Scientist: Which surface does the binder cover on our target, the DUF4180 domain-containing protein from Maritalea?

Colleague: A mostly helical face, where acidic and basic side chains mix with hydrophobic ones. The binder is a nanobody that reaches it with its CDR2 and CDR3 loops. All the structures and changes in binding we discuss come from computation, with nothing measured.

Scientist: The target sequence is MTASDQIYAVPADHPPMAKVGDFMDHIGNAGYEGKTILVLPKSAIDPTFFDLRSGLAGEVTQKLVNYHLKCAIIGDFEAEIKQSNALRDYIYECNRGDYIQFVAHEDEIKL

The starting nanobody is QVQLVESGGGLAQAGGSLRLSCAASGRTFSRYAMAWFRQPPGKEREFVAAGFRYSGGTYYADSVKGRFTISRDNAKNTVYLQMNSLKPEDTAVYYCAATRPFFGFQSELYQYWGQGTQVTVSS

Numbering runs sequentially along each chain, without an antibody scheme. Every mutation is in the binder, and each mutant is built on and compared with the current lead. What happens with p.Tyr59Asn/p.Phe102Tyr?

Colleague: Tyr59 in CDR2 lies against and hydrogen-bonds to the target's Asn85, Ala86 and Asp89, while Phe102 in CDR3 grazes its Tyr90. The mutant comes out far behind in the prediction, with no reliable binding pose. Asparagine may be too short to replace Tyr59, though either mutation could be responsible.

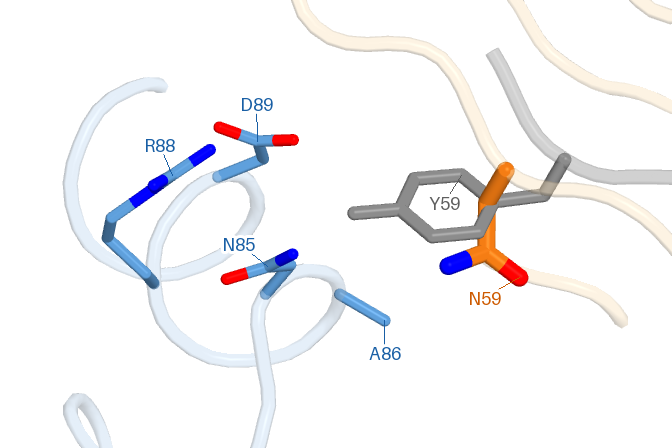
Position 59 in p.Tyr59Asn, with the old side chain gray, the new one orange, and target Asn85, Ala86, Arg88 and Asp89 blue. Here and below, any dashes link polar atoms that lie close in one sampled model; the text counts only contacts that most of the models share.

Scientist: What about p.Leu109Lys, in CDR3?

Colleague: Leu109 rests on the target's Gly58 and Glu59, and its backbone hydrogen-bonds to Gln62. The prediction puts lysine far behind and settles on no pose. Despite the nearby acid, this spot probably prefers a hydrophobic side chain.

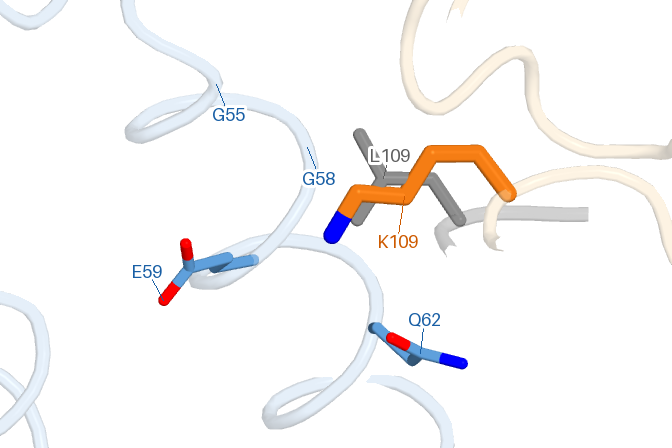
The p.Leu109Lys site beside target Gly58, Glu59 and Gln62.

Scientist: And p.Pro101Leu/p.Phe102Pro?

Colleague: Pro101 touches the target's Thr61 and Val65, and Phe102 only brushes its Tyr90. This pair comes out ahead in the prediction and becomes the current lead. Leu101 meets target Val65 and Tyr99, while Pro102 nestles among Thr61, Tyr90, Cys94, Tyr99 and Ile100. Shifting the proline may fit the loop to this largely hydrophobic patch, but neither mutation can take the credit alone.

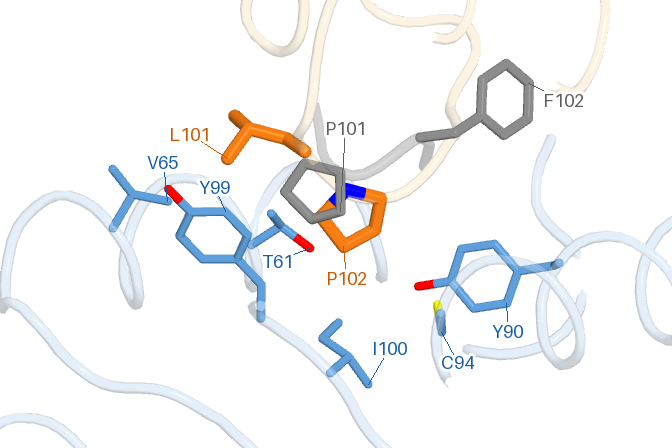
The p.Pro101Leu/p.Phe102Pro sites with target Thr61, Val65, Tyr90, Cys94, Tyr99 and Ile100.

Scientist: How does p.Phe52Arg/p.Arg53Tyr fare in CDR2?

Colleague: Phe52 lies across the target's Asp89, Tyr90 and Glu93. The binder's Arg53 holds that same glutamate by a salt bridge and a backbone hydrogen bond. The mutant falls far behind in the prediction and cannot be placed with confidence. Losing the ring, the salt bridge or both could explain it.

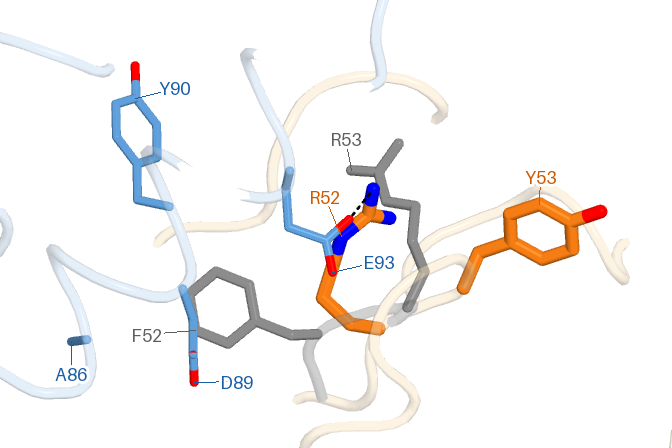
Target Asp89, Tyr90 and Glu93 near p.Phe52Arg/p.Arg53Tyr.

Scientist: Suppose we take p.Tyr54Glu/p.Phe103Tyr.

Colleague: Tyr54 covers the target's Tyr92, Glu93 and Arg96, bonding to Glu93 through its backbone. Phe103 touches target Leu52. In the prediction this comes out far behind, without a dependable pose. A glutamate beside the target's Glu93 may be repelled, although the added hydroxyl at 103 could also matter.

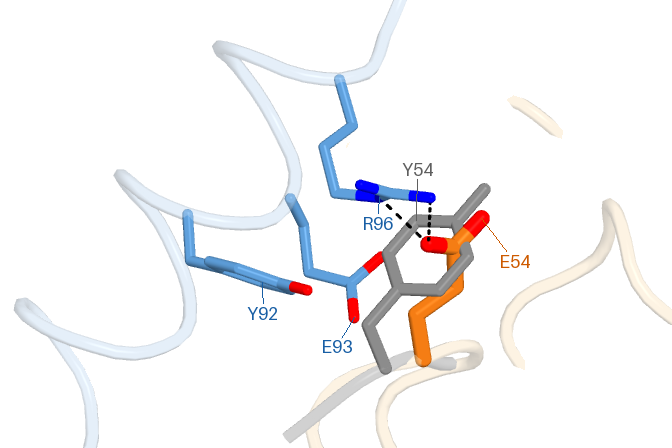
The p.Tyr54Glu site with target Tyr92, Glu93 and Arg96.

Scientist: What does p.Phe52Arg/p.Phe103Ile do?

Colleague: It removes the ring lying on the target's Asp89, Tyr90 and Glu93, and the one on its Leu52. The predicted result is far behind, and the docking is uncertain. Arginine at 52 is a suspect, having now appeared with different partners, but this pair doesn't isolate it.

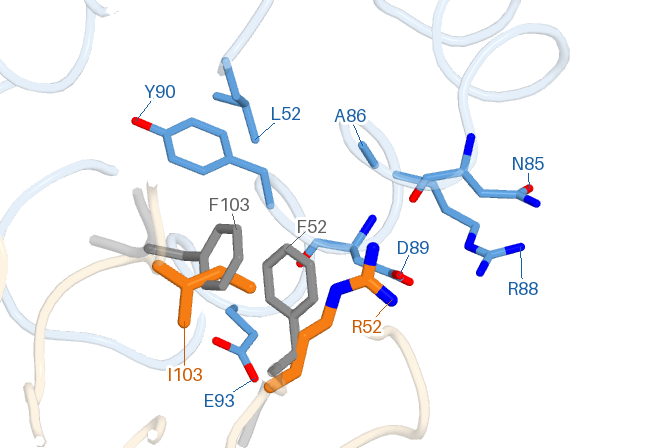
The p.Phe52Arg/p.Phe103Ile mutant overlaid on the earlier design's pose, near target Leu52, Asp89, Tyr90 and Glu93.

Scientist: And p.Gly57Asn, in CDR2?

Colleague: Gly57 has only a glancing contact with the target's Asp89. Asparagine comes out ahead in the prediction and joins the current lead. It leans on Asp89 and hydrogen-bonds to it, which probably explains the gain, since an amide is a good donor for a carboxylate. The binder's Ser55 also gains a hydrogen bond to target Glu93, though its Arg53 loses the salt bridge there.

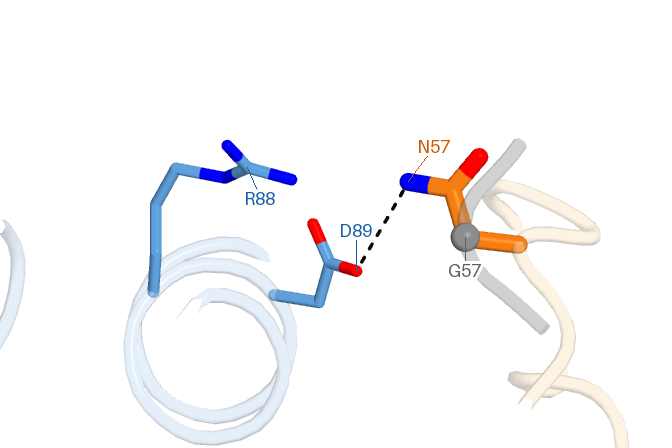
The p.Gly57Asn site beside target Arg88 and Asp89.

Scientist: Where does p.Leu101Phe land?

Colleague: In the current lead, Leu101 sits against the target's Gly58, Thr61 and Gln62. Phenylalanine lands far behind in the prediction. It still touches Thr61 and Gln62 and reaches Val65, but the binder's Phe52 and Phe105 both leave target Ala86. The bulkier ring may nudge the whole binder out of position.

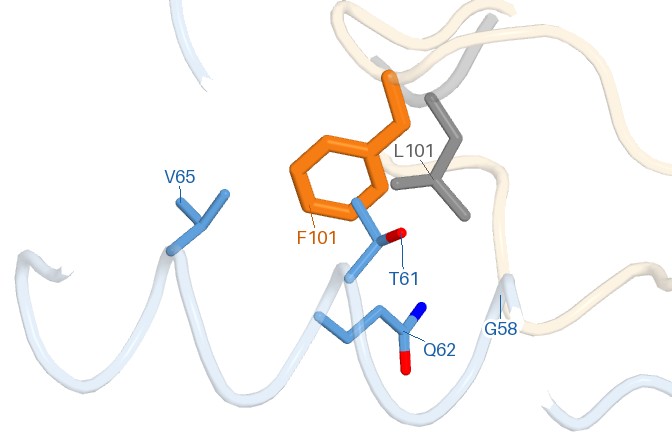
Target Gly58, Thr61, Gln62 and Val65 around p.Leu101Phe.

Scientist: What about p.Phe52Arg by itself?

Colleague: Phe52 now spans the target's Ala86, Asp89, Tyr90 and Glu93. The mutant comes out far behind in the prediction, with no trustworthy pose, so this mutation is damaging even without a partner. The neighbouring acids might seem to invite arginine, but the site appears to want a flat, hydrophobic face against the helix.

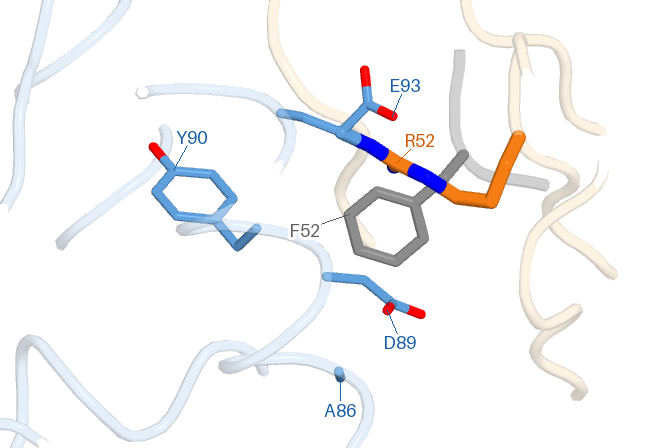
The p.Phe52Arg site with target Ala86, Asp89, Tyr90 and Glu93.

Scientist: How about p.Phe105Asn/p.Leu109Ala?

Colleague: Phe105 contacts the target's Leu52, Arg53 and Ala86, and Leu109 covers its Gly58 and Glu59. The prediction leaves this pair far behind, and no convincing complex forms in the model. Both mutations strip hydrophobic surface from CDR3, a likely cause, though their shares can't be separated.

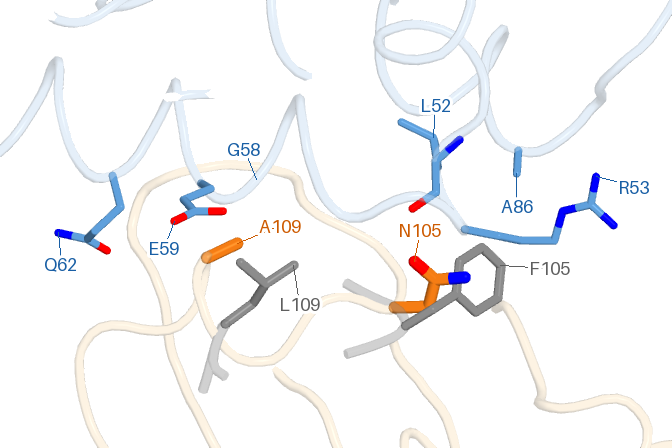
The p.Phe105Asn/p.Leu109Ala sites near target Leu52, Arg53, Gly58, Glu59 and Ala86.

Scientist: And p.Asn57Arg/p.Leu101Thr?

Colleague: Asn57 hydrogen-bonds to the target's Asp89, while Leu101 meets its Gly58, Thr61 and Gln62. Together the mutations come out far behind in the prediction. Arg57 forms a salt bridge with Asp89 but also approaches the target's positive Arg88, and Thr101 loses Gly58. Repulsion may offset the bridge, or the smaller threonine may fill its space poorly.

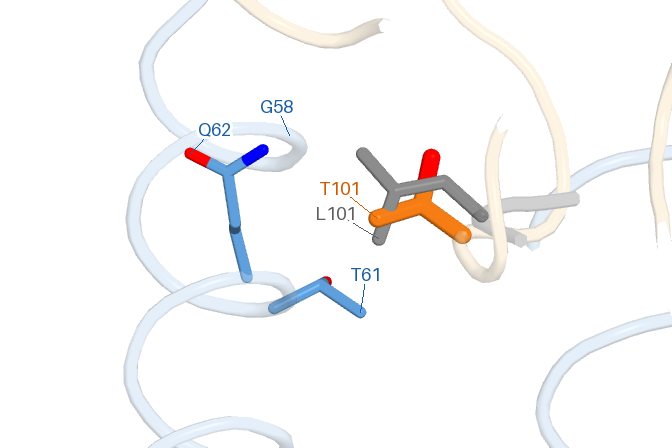
The p.Leu101Thr site with target Gly58, Thr61 and Gln62.

Scientist: What comes of p.Tyr54Leu/p.Phe105Ile?

Colleague: Tyr54 rests on the target's Glu93 and bonds to it through the backbone. Phe105 reaches target Leu52, Arg53 and Ala86. This mutant finishes far behind in the prediction. Leu54 keeps the Glu93 contacts, whereas Ile105 retains only Arg53. That points toward a need for a ring's reach at 105, without clearing the mutation at 54.

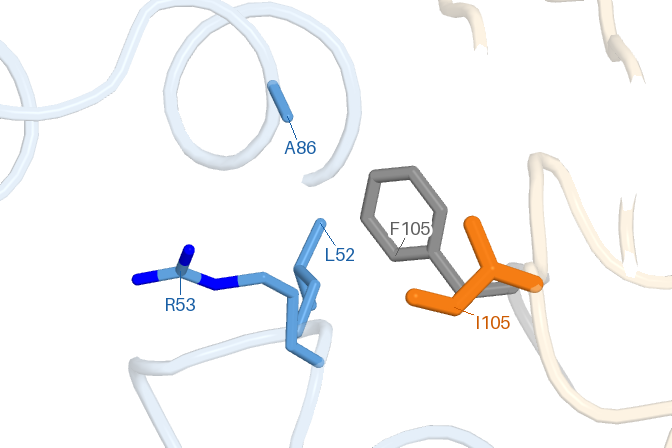
Target Leu52, Arg53 and Ala86 around p.Phe105Ile.

Scientist: Take p.Leu109Gln.

Colleague: Leu109 lies over the target's Gly58 and Glu59. Glutamine comes out behind in the prediction, though by less than the other losing mutants so far. It keeps Gly58 but lets go of Glu59, and the binder's Gln106 loses its hydrogen bond to the backbone of target Leu52. A polar side chain seems to replace leucine's packing only in part.

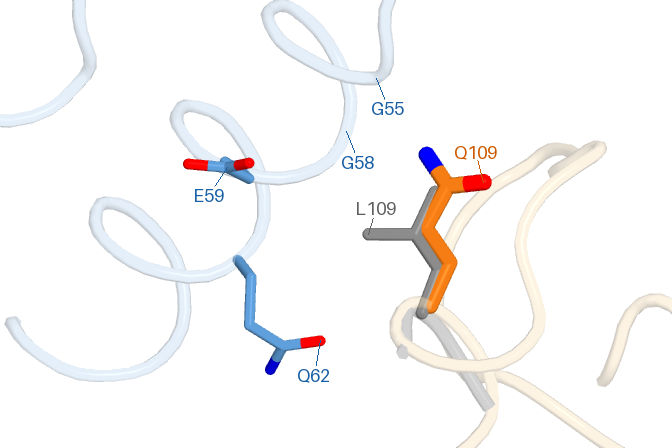
The p.Leu109Gln site near target Gly58, Glu59 and Gln62.

Scientist: What happens with p.Ser55Asp?

Colleague: Ser55 hydrogen-bonds to the target's Glu93 through both side chain and backbone. With aspartate, the design drops far behind in the prediction. Asp55 makes no lasting contact, and the binder's Tyr54 loses its backbone bond to Glu93 too. An acid facing the target's Asp89 and Glu93 is probably repelled, unsettling the loop.

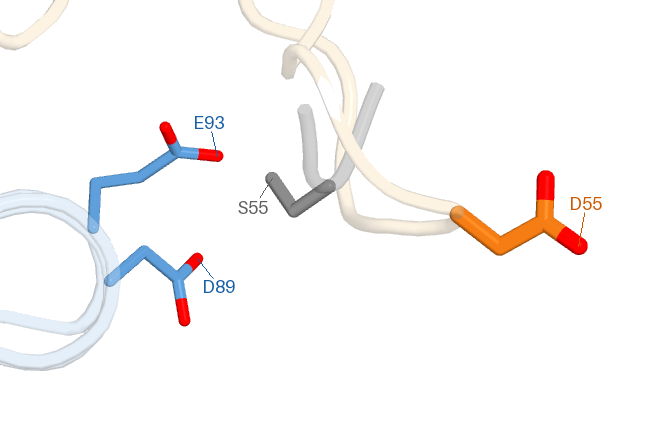
The p.Ser55Asp site beside target Asp89 and Glu93.

Scientist: And p.Tyr54His/p.Phe105Val?

Colleague: These replace the tyrosine on the target's Glu93 and the phenylalanine on its Leu52, Arg53 and Ala86. The pair comes out far behind in the prediction, its placement unresolved. Valine may be too short at 105, consistent with the isoleucine mutant, but histidine could contribute as well.

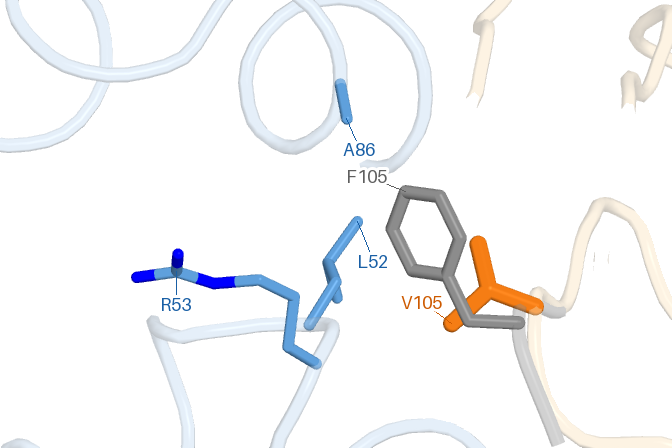
The p.Phe105Val site with target Leu52, Arg53 and Ala86.

Scientist: How does p.Leu109Asn compare?

Colleague: It also replaces the leucine covering the target's Gly58 and Glu59, and the prediction places it far behind. Asn109 scarcely reaches Gly58, and a new hydrogen bond from the binder's Gln111 to target Gln62 doesn't compensate. Being shorter than glutamine, asparagine presumably preserves even less of the packing.

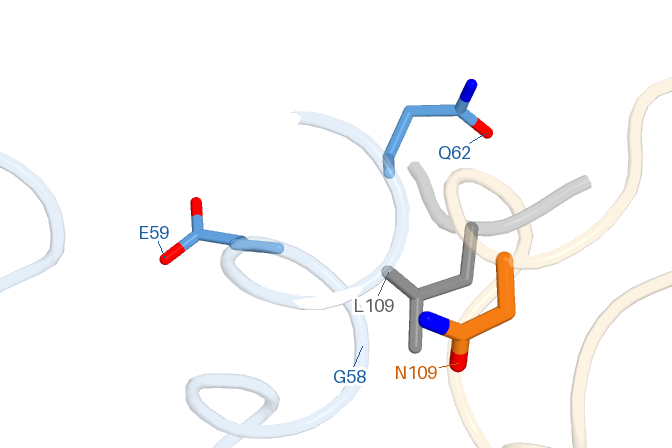
Target Gly58, Glu59 and Gln62 near p.Leu109Asn.

Scientist: What about p.Gln106Asn/p.Leu109Thr?

Colleague: Gln106 hydrogen-bonds to the backbone of the target's Leu52 and Arg53 and touches its Gly55. Leu109 sits on target Gly58 and Glu59. The mutant comes out far behind in the prediction. Asn106 still finds backbone partners, now Arg53 and Gly55, but Thr109 merely skims Gly58 and Gln62. Lost packing at 109 would fit the earlier mutants, although it isn't isolated here.

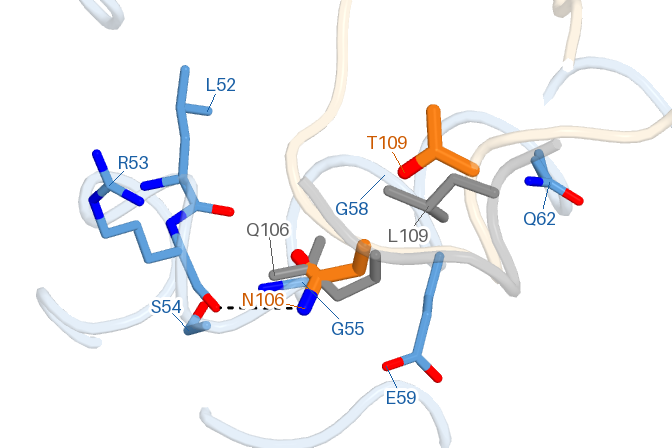
The p.Gln106Asn/p.Leu109Thr sites with target Leu52, Arg53, Gly55, Gly58, Glu59 and Gln62.

Scientist: And p.Phe52Ile/p.Pro102Phe?

Colleague: Phe52 spreads over the target's Ala86, Asp89, Tyr90 and Glu93, and Pro102 also meets Tyr90. In the prediction, this one ends up far behind. Phe102 touches target Thr61 and Tyr90, but Ile52 keeps only Glu93, and the binder's Tyr54 and Ser55 lose their hydrogen bonds to it. Hydrophobicity alone may not suffice at 52, and removing the proline may also reshape CDR3.

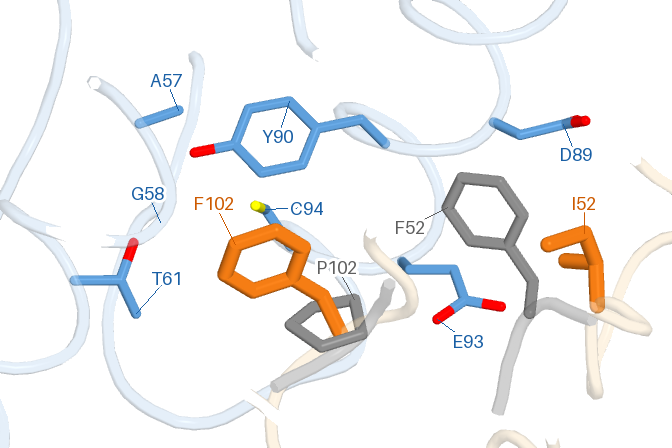
The p.Phe52Ile/p.Pro102Phe sites near target Thr61, Asp89, Tyr90 and Glu93.

Scientist: What does p.Phe103Met/p.Phe105Tyr do?

Colleague: Phe103 now only grazes the target's Leu52 and Tyr90, while Phe105 contacts its Leu52, Arg53 and Ala86. The pair comes out ahead in the prediction and becomes the current lead. Met103 just brushes Tyr90, and Tyr105 keeps a ring on Leu52 and Arg53. Elsewhere, the binder's Arg53 regains its salt bridge to target Glu93 and its Tyr54 meets Arg96, though some hydrogen bonds disappear. These contacts don't clearly explain the gain or assign it to either mutation.

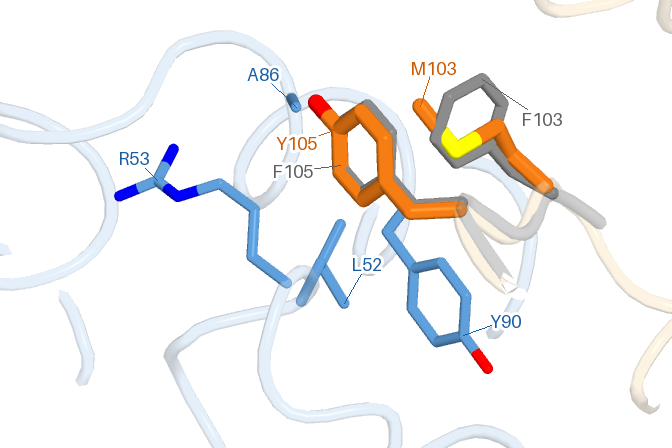
The p.Phe103Met/p.Phe105Tyr sites with target Leu52, Arg53, Ala86 and Tyr90.

Scientist: Which design is best overall?

Colleague: That one, carrying p.Gly57Asn/p.Pro101Leu/p.Phe102Pro/p.Phe103Met/p.Phe105Tyr. It comes out far ahead of the starting nanobody in the prediction, with a confidently modelled interface.

Its sequence is QVQLVESGGGLAQAGGSLRLSCAASGRTFSRYAMAWFRQPPGKEREFVAAGFRYSGNTYYADSVKGRFTISRDNAKNTVYLQMNSLKPEDTAVYYCAATRLPMGYQSELYQYWGQGTQVTVSS

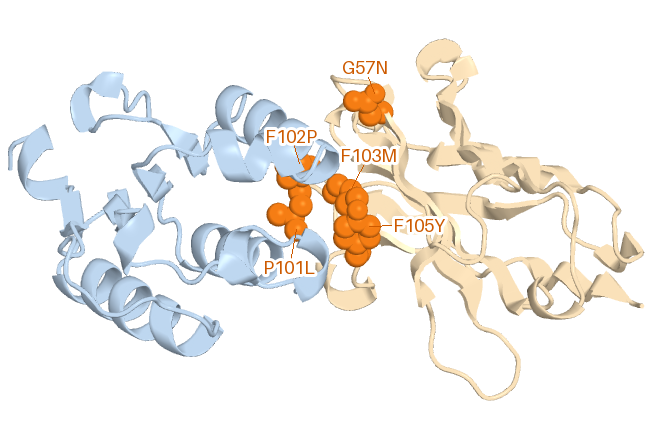
The whole final complex, with the target pale blue, the binder pale orange, and side chains that differ from the start as orange spheres.

Scientist: So what does this target want from a binder?

Colleague: In CDR2, the predictions favor phenylalanine at 52 against the helix bearing the target's Asp89, Tyr90 and Glu93, with neutral hydrogen-bond donors, Ser55 and Asn57, serving those acids. The binder's Arg53, Tyr54 and Tyr59 also grip that helix, though they change only in paired mutants, so their individual importance is less certain.

In CDR3, they favor Leu101 with Pro102 against the patch around the target's Thr61 and Tyr90, and leucine at 109 over its Gly58 and Glu59. An aromatic ring at 105 appears to suit target Leu52 and Arg53, with the binder's Gln106 bonding to the backbone nearby. Position 103 makes little contact, and methionine is tolerated there alongside Tyr105.

They disfavor an acid at 55, a bulky ring at 101, polar residues at 109 and, less certainly, smaller side chains at 105. They also argue against trading packing for a positive charge, as at 52 or 109, just because a target acid lies close by.